Ephrin type-B receptor 2 (mouse), fibronectin type-III domain: nanobody mutants, one swap at a time

The target here is the fibronectin type-III domain of mouse ephrin type-B receptor 2, and the binder is a nanobody. Residues are numbered sequentially along each chain as shown.

Target sequence: APSAVSIMHQVSRTVDSITLSWSQPDQPNGVILDYELQYYEKELSEYNATAIKSPTNTVTVQGLKAGAIYVFQVRARTVAGYGRYSGKMYFQTMTE
Starting nanobody, the first parent sequence: EVQLVESGGGLVQAGGSLRLSCVASGIDVETGNLAWYRQPPGNERDWVATIIADVEDEADSVKGRFTVSRDNAKNTLYLQMNSLEPEDTATYYCWDNYNRIWGQGTLVTVSS

In silico complex, binder last:
């Protein structure tokens, strides 16, 4: 299985969206097929996390509340399965 | 010319405490999106703690033992490490997520 993604950064943001990009795993241990990103609003429970699959190392997350902090984690997938999720990474949308 | 400079690492016995500092220049820690990571010997860099706006959070493995904080007047990010265990041995790095800048790291060694 692939190693954990270590770094995620904000490419851009708006009042209702955040565009993120992340590094590939240091040890992919196979061909990376896609990534799964989970996120939730910090004020809410992580049990309500939303998952998004991305075929590349970038995604735009839409439908977010303005000025809110969101918590993100990502994992890579190969034919051997998913790696571990990255550490929690926090990003905030713009305020109105 | 953003720079992050860590200090405060060293050798400490298990059960002990250390406070790491990360002095920033070229940014304000008050408005930053800042984090601590650590790299144990022979392993990958792992997330430890984050501070952004009014949010402070720590990884489950260190929660209750490590606390991230900042001093805006000194433009410095801190990591207070208590109840240290040998598994906490690593090089600790300060990370500026907005500018994608790493510090040079400070080594923490916890002996049993």
């Amino acid at each position: 299985a692939p190693s954990a993604v270590s770094i995620m950064h904000q490419v851009s943001r708006t009042v209702d969206s955040i565009t993120l990009s992340w590094s590939q795993p240091d040890q992919p241990n196979g061909v990376i097929l896609d990534y799964e990103l989970q996120y939730y609003e910090k004020e809410l429970s992580e049990y309500n996390a939303t998952a998004i699959k991305s075929p590349t190392n970038t995604v735009t997350v839409q439908g977010l509340k303005a000025g809110a902090i969101y918590v993100f984690q990502v994992r890579a997938r190969t034919v051997a399965g998913y790696g571990r999720y990255s550490g929690k990474m926090y990003f905030q949308t713009m305020t109105e | 010319e953003v720079q992050l400079v860590e200090s405060g690492g060293g050798l400490v016995q298990a059960g002990g405490s250390l406070r790491l500092s990360c002095v920033a220049s070229g940014i304000d820690v008050e408005t930053g999106n800042l984090a601590w990571y650590r790299q144990p010997p022979g392993n990958e860099r792992d997330w430890v703690a984050t501070i952004i706006a009014d949010v402070e959070d720590e990884a489950d493995s260190v929660k209750g033992r490590f606390t991230v904080s900042r001093d805006n007047a000194k433009n410095t990010l801190y990591l207070q490490m208590n109840s240290l265990e040998p598994e906490d041995t690593a090089t600790y790095y300060c990370w500026d997520n907005y500018n994608r800048i790493w510090g040079q790291g400070t080594l923490v060694t916890v002996s049993s």

The structures and the binding outcomes below are all computed, not measured, and any of them could be wrong.

Take Asp57 to Trp first. Binding of this binder to the target, given that swap, is predicted to drop, so the parent sequence stays as it is. Asp57 is in CDR2, where it hydrogen-bonds to the target's Tyr90 and lies against it. The model finds no reliable position for the Trp. A likely reason is that a bulky, uncharged ring can't stand in for a small acidic side chain here.

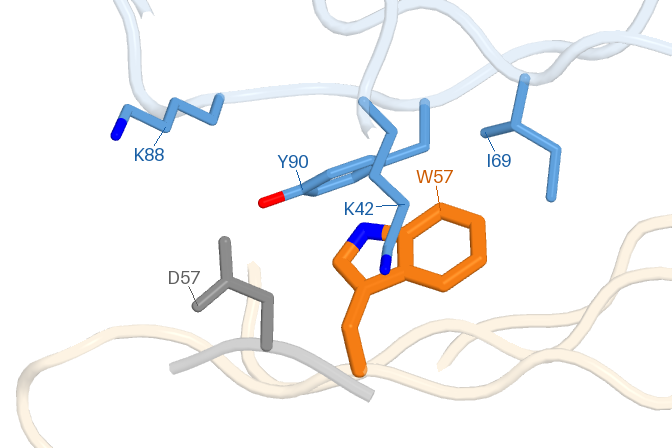
Close-up of Asp57 to Trp, with the old side chain in gray, the new one in orange and the target's Lys42, Ile69, Lys88 and Tyr90 in blue. In every panel, a dashed line is a polar contact in that particular model; some don't hold up in repeat predictions, and the text doesn't count them.

The next mutant is Val55 to Glu, also in CDR2. The variant's affinity for the target is estimated to be lower than that of the parent sequence, and the swap is dropped. Val55 sits against the target's Lys42 and Tyr90. Glu might look like a good partner for a lysine, but the model can't place it with confidence. Probably the longer, charged side chain gives up the compact nonpolar contact that Val provides.

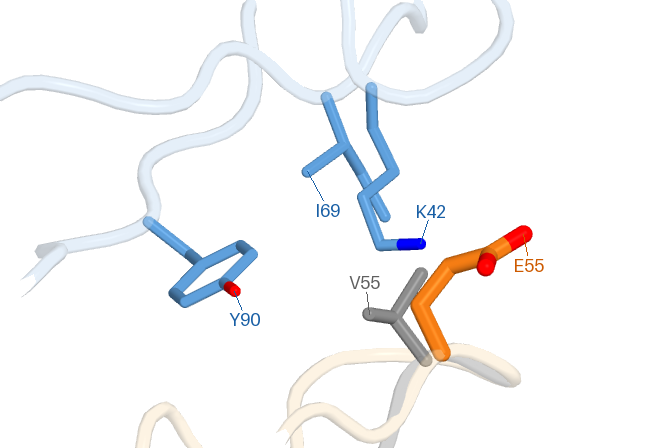
Close-up of Val55 to Glu, with the target's Lys42, Ile69 and Tyr90.

Now Ile52 to Phe, in the middle of CDR2. For binding to the target, this swap is predicted to be beneficial, and it goes into the parent sequence. Ile52 touches only Tyr90 of the target, while Phe52 reaches Ile69, Tyr90, Phe91 and Gln92. The larger aromatic side chain presumably covers more of this surface. The binder's Asp46 also picks up a salt bridge with the target's Arg84.

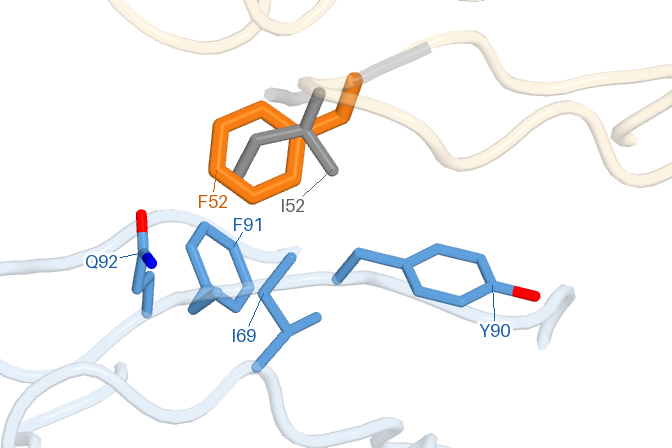
Close-up of Ile52 to Phe, with the target's Ile69, Tyr90, Phe91 and Gln92.

The following mutant carries two swaps, Val55 to Lys in CDR2 and Asn97 to Pro in CDR3. With both, the binder is expected to bind much less tightly, and neither is kept. In the parent, Val55 contacts the target's Lys42, Ile69 and Tyr90, while Asn97 hydrogen-bonds to the backbone of Met8 and rests on Phe91. Neither replacement gets a dependable position. Lys55 would put a positive charge near Lys42, and Pro97 has no side-chain group to make the hydrogen bond, so either could be hurting. The pair can't be separated.

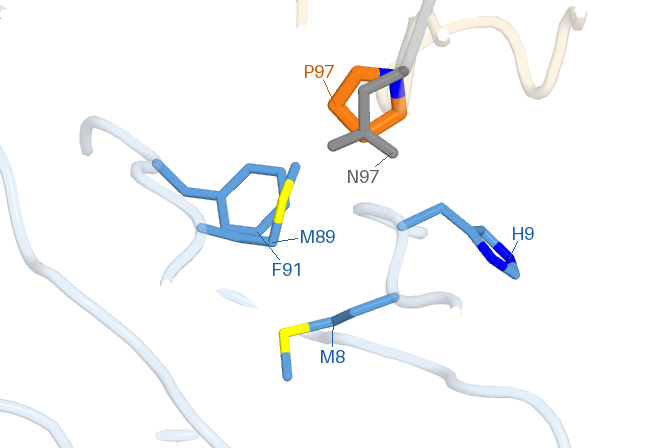
Close-up of Asn97 to Pro, with the target's Met8, His9, Met89 and Phe91.

Trp95 to Gln is in CDR3. The thing to know about this swap is that, by prediction, it weakens the interaction with the target, so the parent sequence is unchanged. Trp95 lies on the target's Ile7. Gln95 instead hydrogen-bonds to the backbone of Ser6, and a few new contacts show up elsewhere, but the binder's Glu44 and Arg100 lose their hydrogen bonds to Ser3 and His9. My inference is that a smaller, polar side chain makes a poor substitute for a big aromatic one beside an isoleucine.

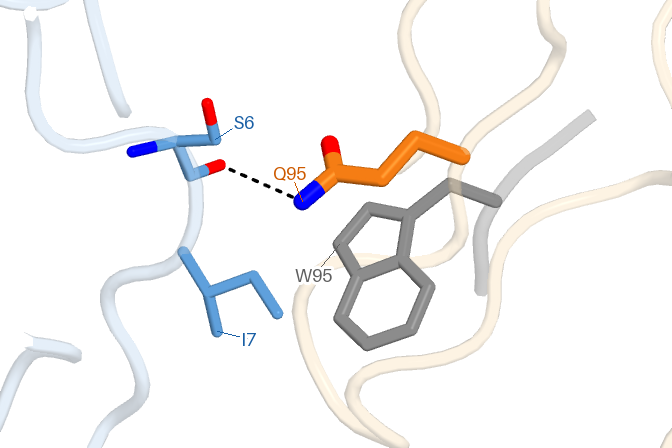
Close-up of Trp95 to Gln, with the target's Ser6 and Ile7.

Another double follows: Thr50 to Val and Asp57 to Gly, both in CDR2. Were the binder to take on these two together, the predicted result would be a large loss of binding, and the parent sequence stands. Thr50 and Asp57 both contact the target's Tyr90, and Asp57 also hydrogen-bonds to it. Neither new residue is placed with confidence. Gly has no side chain to replace that hydrogen bond, which may account for some of the loss, but this mutant alone can't divide the blame.

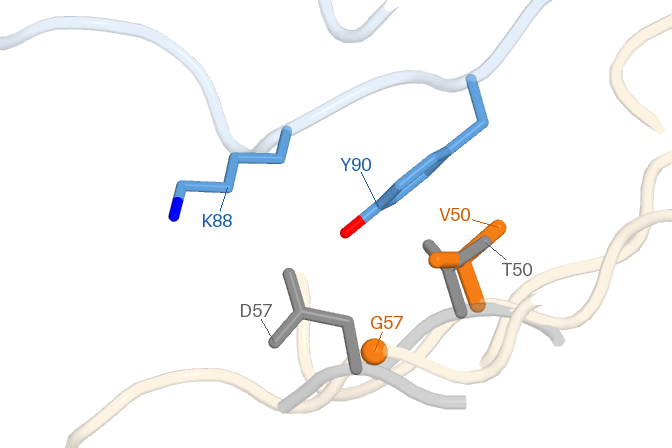
Close-up of Thr50 to Val and Asp57 to Gly, with the target's Lys88 and Tyr90.

Val55 to Thr is paired with Asn97 to Leu. Binding of this binder to the target, given the pair, is predicted to drop, and both swaps are left out. Val55 still covers Lys42, Ile69 and Tyr90 in the parent, and Asn97 still bonds to the Met8 backbone and touches Phe91. The model is unsure where either new side chain goes. Thr is close to Val in size but more polar, and Leu can't hydrogen-bond through its side chain. Again, the two effects are tangled.

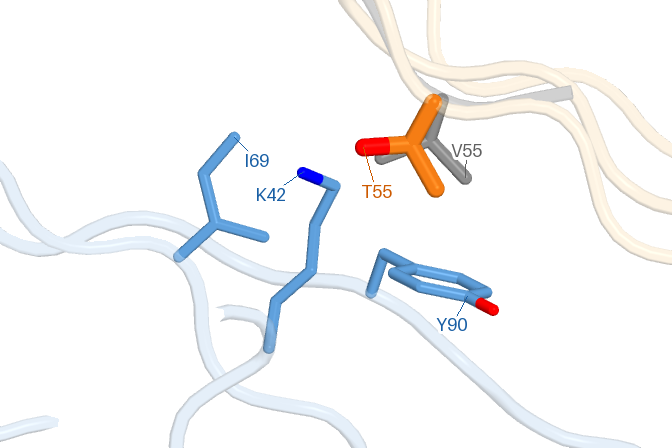
Close-up of Val55 to Thr, with the target's Lys42, Ile69 and Tyr90.

The next mutant combines Phe52 to Ile, which restores the original residue, with Asn97 to Tyr. Its affinity for the target is estimated to be lower than that of the parent sequence, so Phe52 and Asn97 stay. Ile52 keeps Ile69 and Phe91 but loses Tyr90 and Gln92. Tyr97 gains Met89 and keeps Phe91, without the hydrogen bond to Met8. The smaller side chain at 52 plausibly costs contact, in line with the earlier Ile52 to Phe result, though the share due to Tyr97 is unknown.

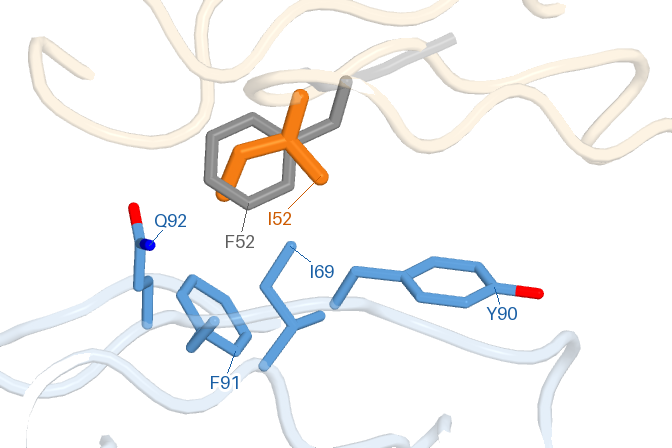
Close-up of Phe52 to Ile, with the target's Ile69, Tyr90, Phe91 and Gln92.

Val55 to Leu is a single swap. For binding to the target, it is predicted to be strongly detrimental, and Val55 remains. Val55 contacts Lys42, Ile69 and Tyr90, whereas Leu55 has no trustworthy position. Since Leu is also nonpolar, greasiness can't be all that matters at 55. The extra size may simply not fit.

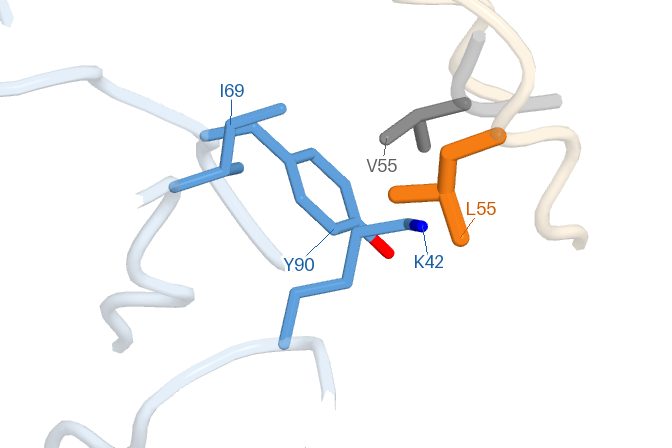
Close-up of Val55 to Leu, with the target's Lys42, Ile69 and Tyr90.

Back in CDR3, there's Asn97 to Thr. With this swap, the binder is expected to bind more tightly, and Thr97 joins the parent sequence. Asn97 has its hydrogen bond to the Met8 backbone and its contact with Phe91, and Thr97 keeps only the second. The contacts don't explain a gain. They do suggest that the hydrogen bond isn't essential.

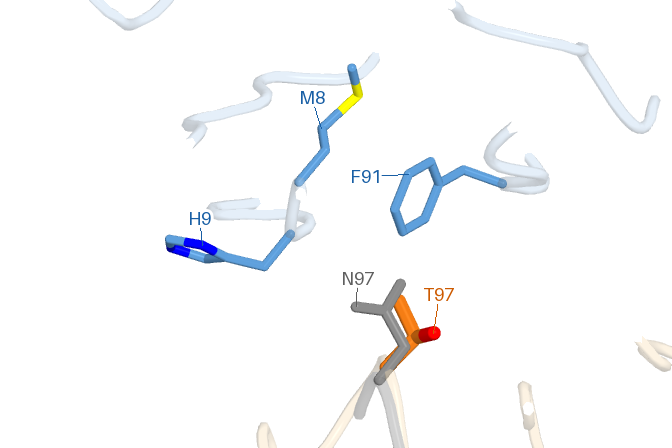
Close-up of Asn97 to Thr, with the target's Met8, His9 and Phe91.

Trp95 to Gln comes up again, now on the updated parent. The thing to know about it here is that it is again predicted to weaken the interaction with the target, so Trp95 stays. Trp95 covers Ile7, while Gln95 only grazes Ser6 and Ile7, and this time makes no hydrogen bond. Arg100 loses its hydrogen bond to His9 as well. Loss of the large aromatic surface remains the likeliest reason.

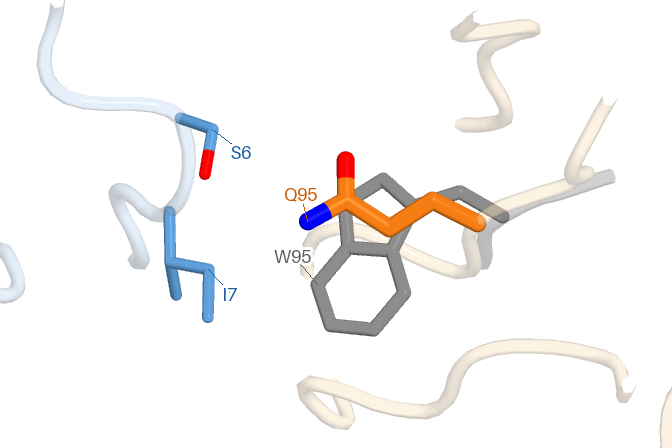
Close-up of Trp95 to Gln in the later parent, with the target's Ser6 and Ile7.

Tyr98 to Arg is another CDR3 mutant. Were the binder to take on this swap, the predicted result would be essentially no change in binding, and it isn't carried forward. Tyr98 makes only slight contact with the target's Gln10 and Phe91, and Arg98 makes no lasting contact. With so little there to begin with, a flat result is reasonable, even though Phe52 loses its touch on Ile69.

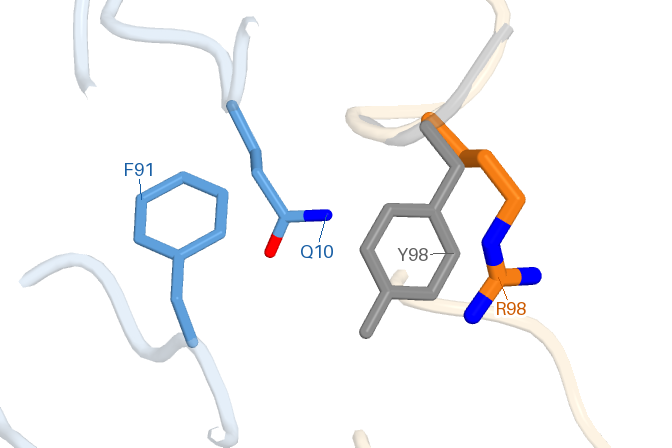
Close-up of Tyr98 to Arg, with the target's Gln10 and Phe91.

Next door is Arg100 to Leu. Binding of this binder to the target, given this swap, is predicted to stay about level, and the parent keeps Arg100. Arg100 hydrogen-bonds to the target's His9 and lies against it. Leu100 keeps the contact without the bond, so that bond probably adds little.

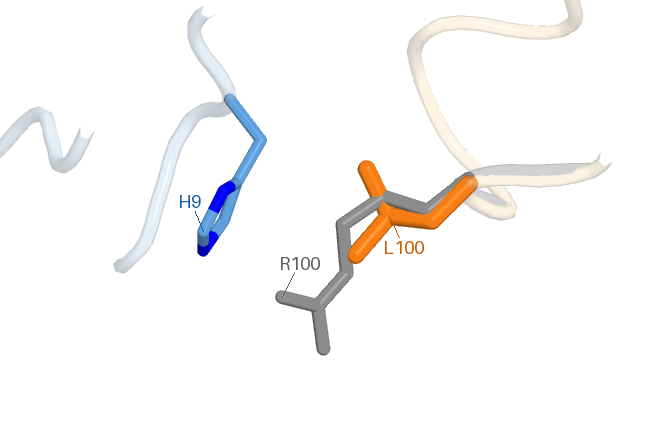
Close-up of Arg100 to Leu, with the target's His9.

Asp57 to Lys returns to CDR2. This variant's affinity for the target is estimated to be far lower than that of the parent sequence, and Asp57 stays. In this parent, Asp57 has a salt bridge with Lys88 on top of its hydrogen bond and contact with Tyr90. Lys57 can't be placed reliably. Reversing the charge would set lysine against lysine, a probable cause of the loss.

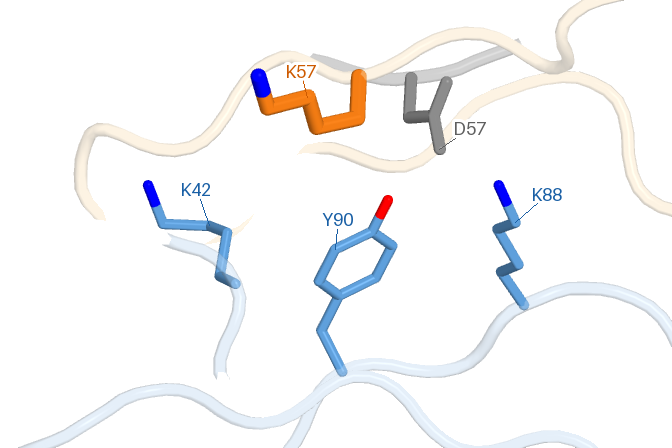
Close-up of Asp57 to Lys, with the target's Lys42, Lys88 and Tyr90.

Thr50 to Val is tried again, this time with Ala53 to Leu. For binding to the target, the pair is predicted to be beneficial, and both swaps enter the parent sequence. Val50 keeps the contact with Tyr90. Ala53 only brushes Ile69, while Leu53 sits firmly on it, as Phe52 lets go of that same residue. Leu's larger nonpolar side chain may help, but the two swaps weren't tested apart.

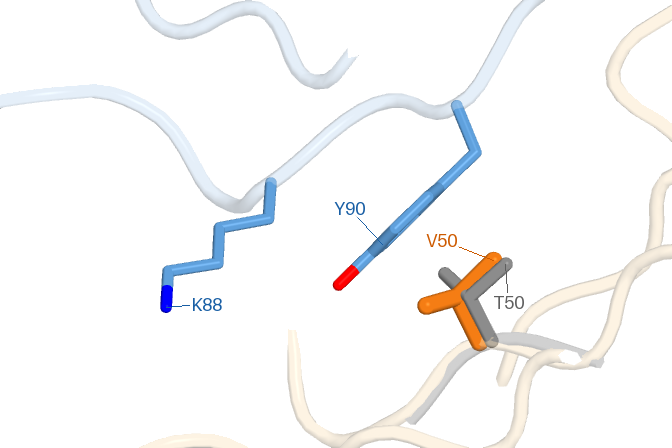
Close-up of Thr50 to Val, with the target's Lys88 and Tyr90.

Ile51 to Val and Tyr98 to Asp make up the next mutant. With both, the binder is expected to bind more tightly, and both are kept. Residue 51 has no steady contact with the target before or after. Tyr98 rests on Phe91, Asp98 touches nothing lasting, and Val55 loses Ile69. The contacts, if anything, shrink, so they don't explain the gain, and neither swap can claim it.

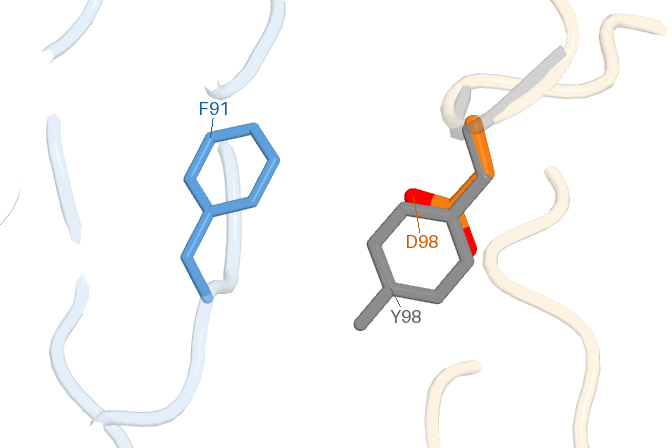
Close-up of Tyr98 to Asp, with the target's Phe91.

Then Asp57 to Thr. The thing to know about this swap is that it is predicted to weaken the interaction with the target, so Asp57 stays. Thr57 keeps a hydrogen bond to Tyr90 but loses the salt bridge with Lys88 and the close contact with Tyr90. The missing negative charge is the likely reason.

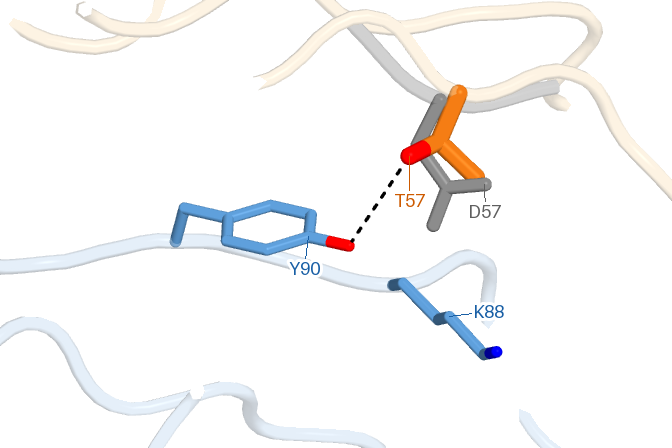
Close-up of Asp57 to Thr, with the target's Lys88 and Tyr90.

That leaves the parent from the Ile51 to Val and Tyr98 to Asp mutant as the best design overall, predicted to bind far better than the starting nanobody. It carries Thr50 to Val, Ile51 to Val, Ile52 to Phe, Ala53 to Leu, Asn97 to Thr and Tyr98 to Asp.

Best design: EVQLVESGGGLVQAGGSLRLSCVASGIDVETGNLAWYRQPPGNERDWVAVVFLDVEDEADSVKGRFTVSRDNAKNTLYLQMNSLEPEDTATYYCWDTDNRIWGQGTLVTVSS

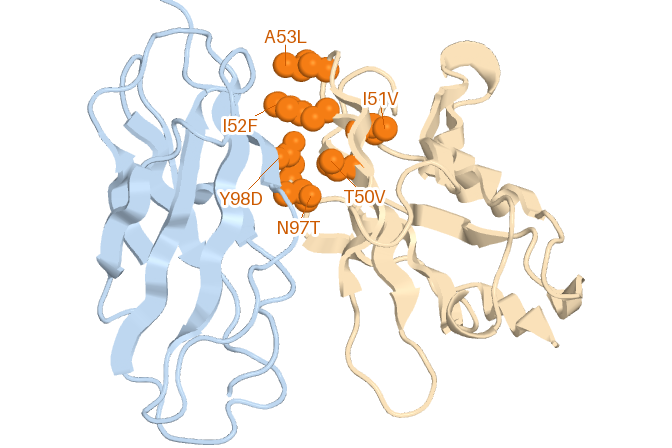
The whole final complex, with the target in pale blue, the binder in pale orange and the side chains that differ from the start as orange spheres.

So what does this target want from a binder? The predictions favor a CDR2 that does most of the work. Position 57 wants Asp, facing Lys88 and Tyr90: every mutant that lost it is predicted to be worse, though the Gly came with a second swap. Position 55 wants Val, compact and nonpolar. Glu and Leu each fail alone, and Lys and Thr fail in company. Position 52 favors a large aromatic, Phe, over Ile, against Tyr90, Phe91 and Gln92. Val50 on Tyr90 and Leu53 on Ile69 look good as a pair.

In CDR3, keep Trp95 on Ile7, since Gln is predicted to be worse in two different parents. Thr97 is favored over Asn, while Pro, Leu and Tyr appear only in losing pairs, so treat them with caution. Positions 98 and 100 look more tolerant.

The target also shows basic residues that acidic side chains can meet. In the final model, Glu44 and Asp46 pair with Arg84, and Asp54 pairs with Lys42, though none of those three was tested by a swap. What the predictions advise against is removing or reversing the charge at 57, enlarging or charging 55, and trading the aromatic at 95 for something small and polar.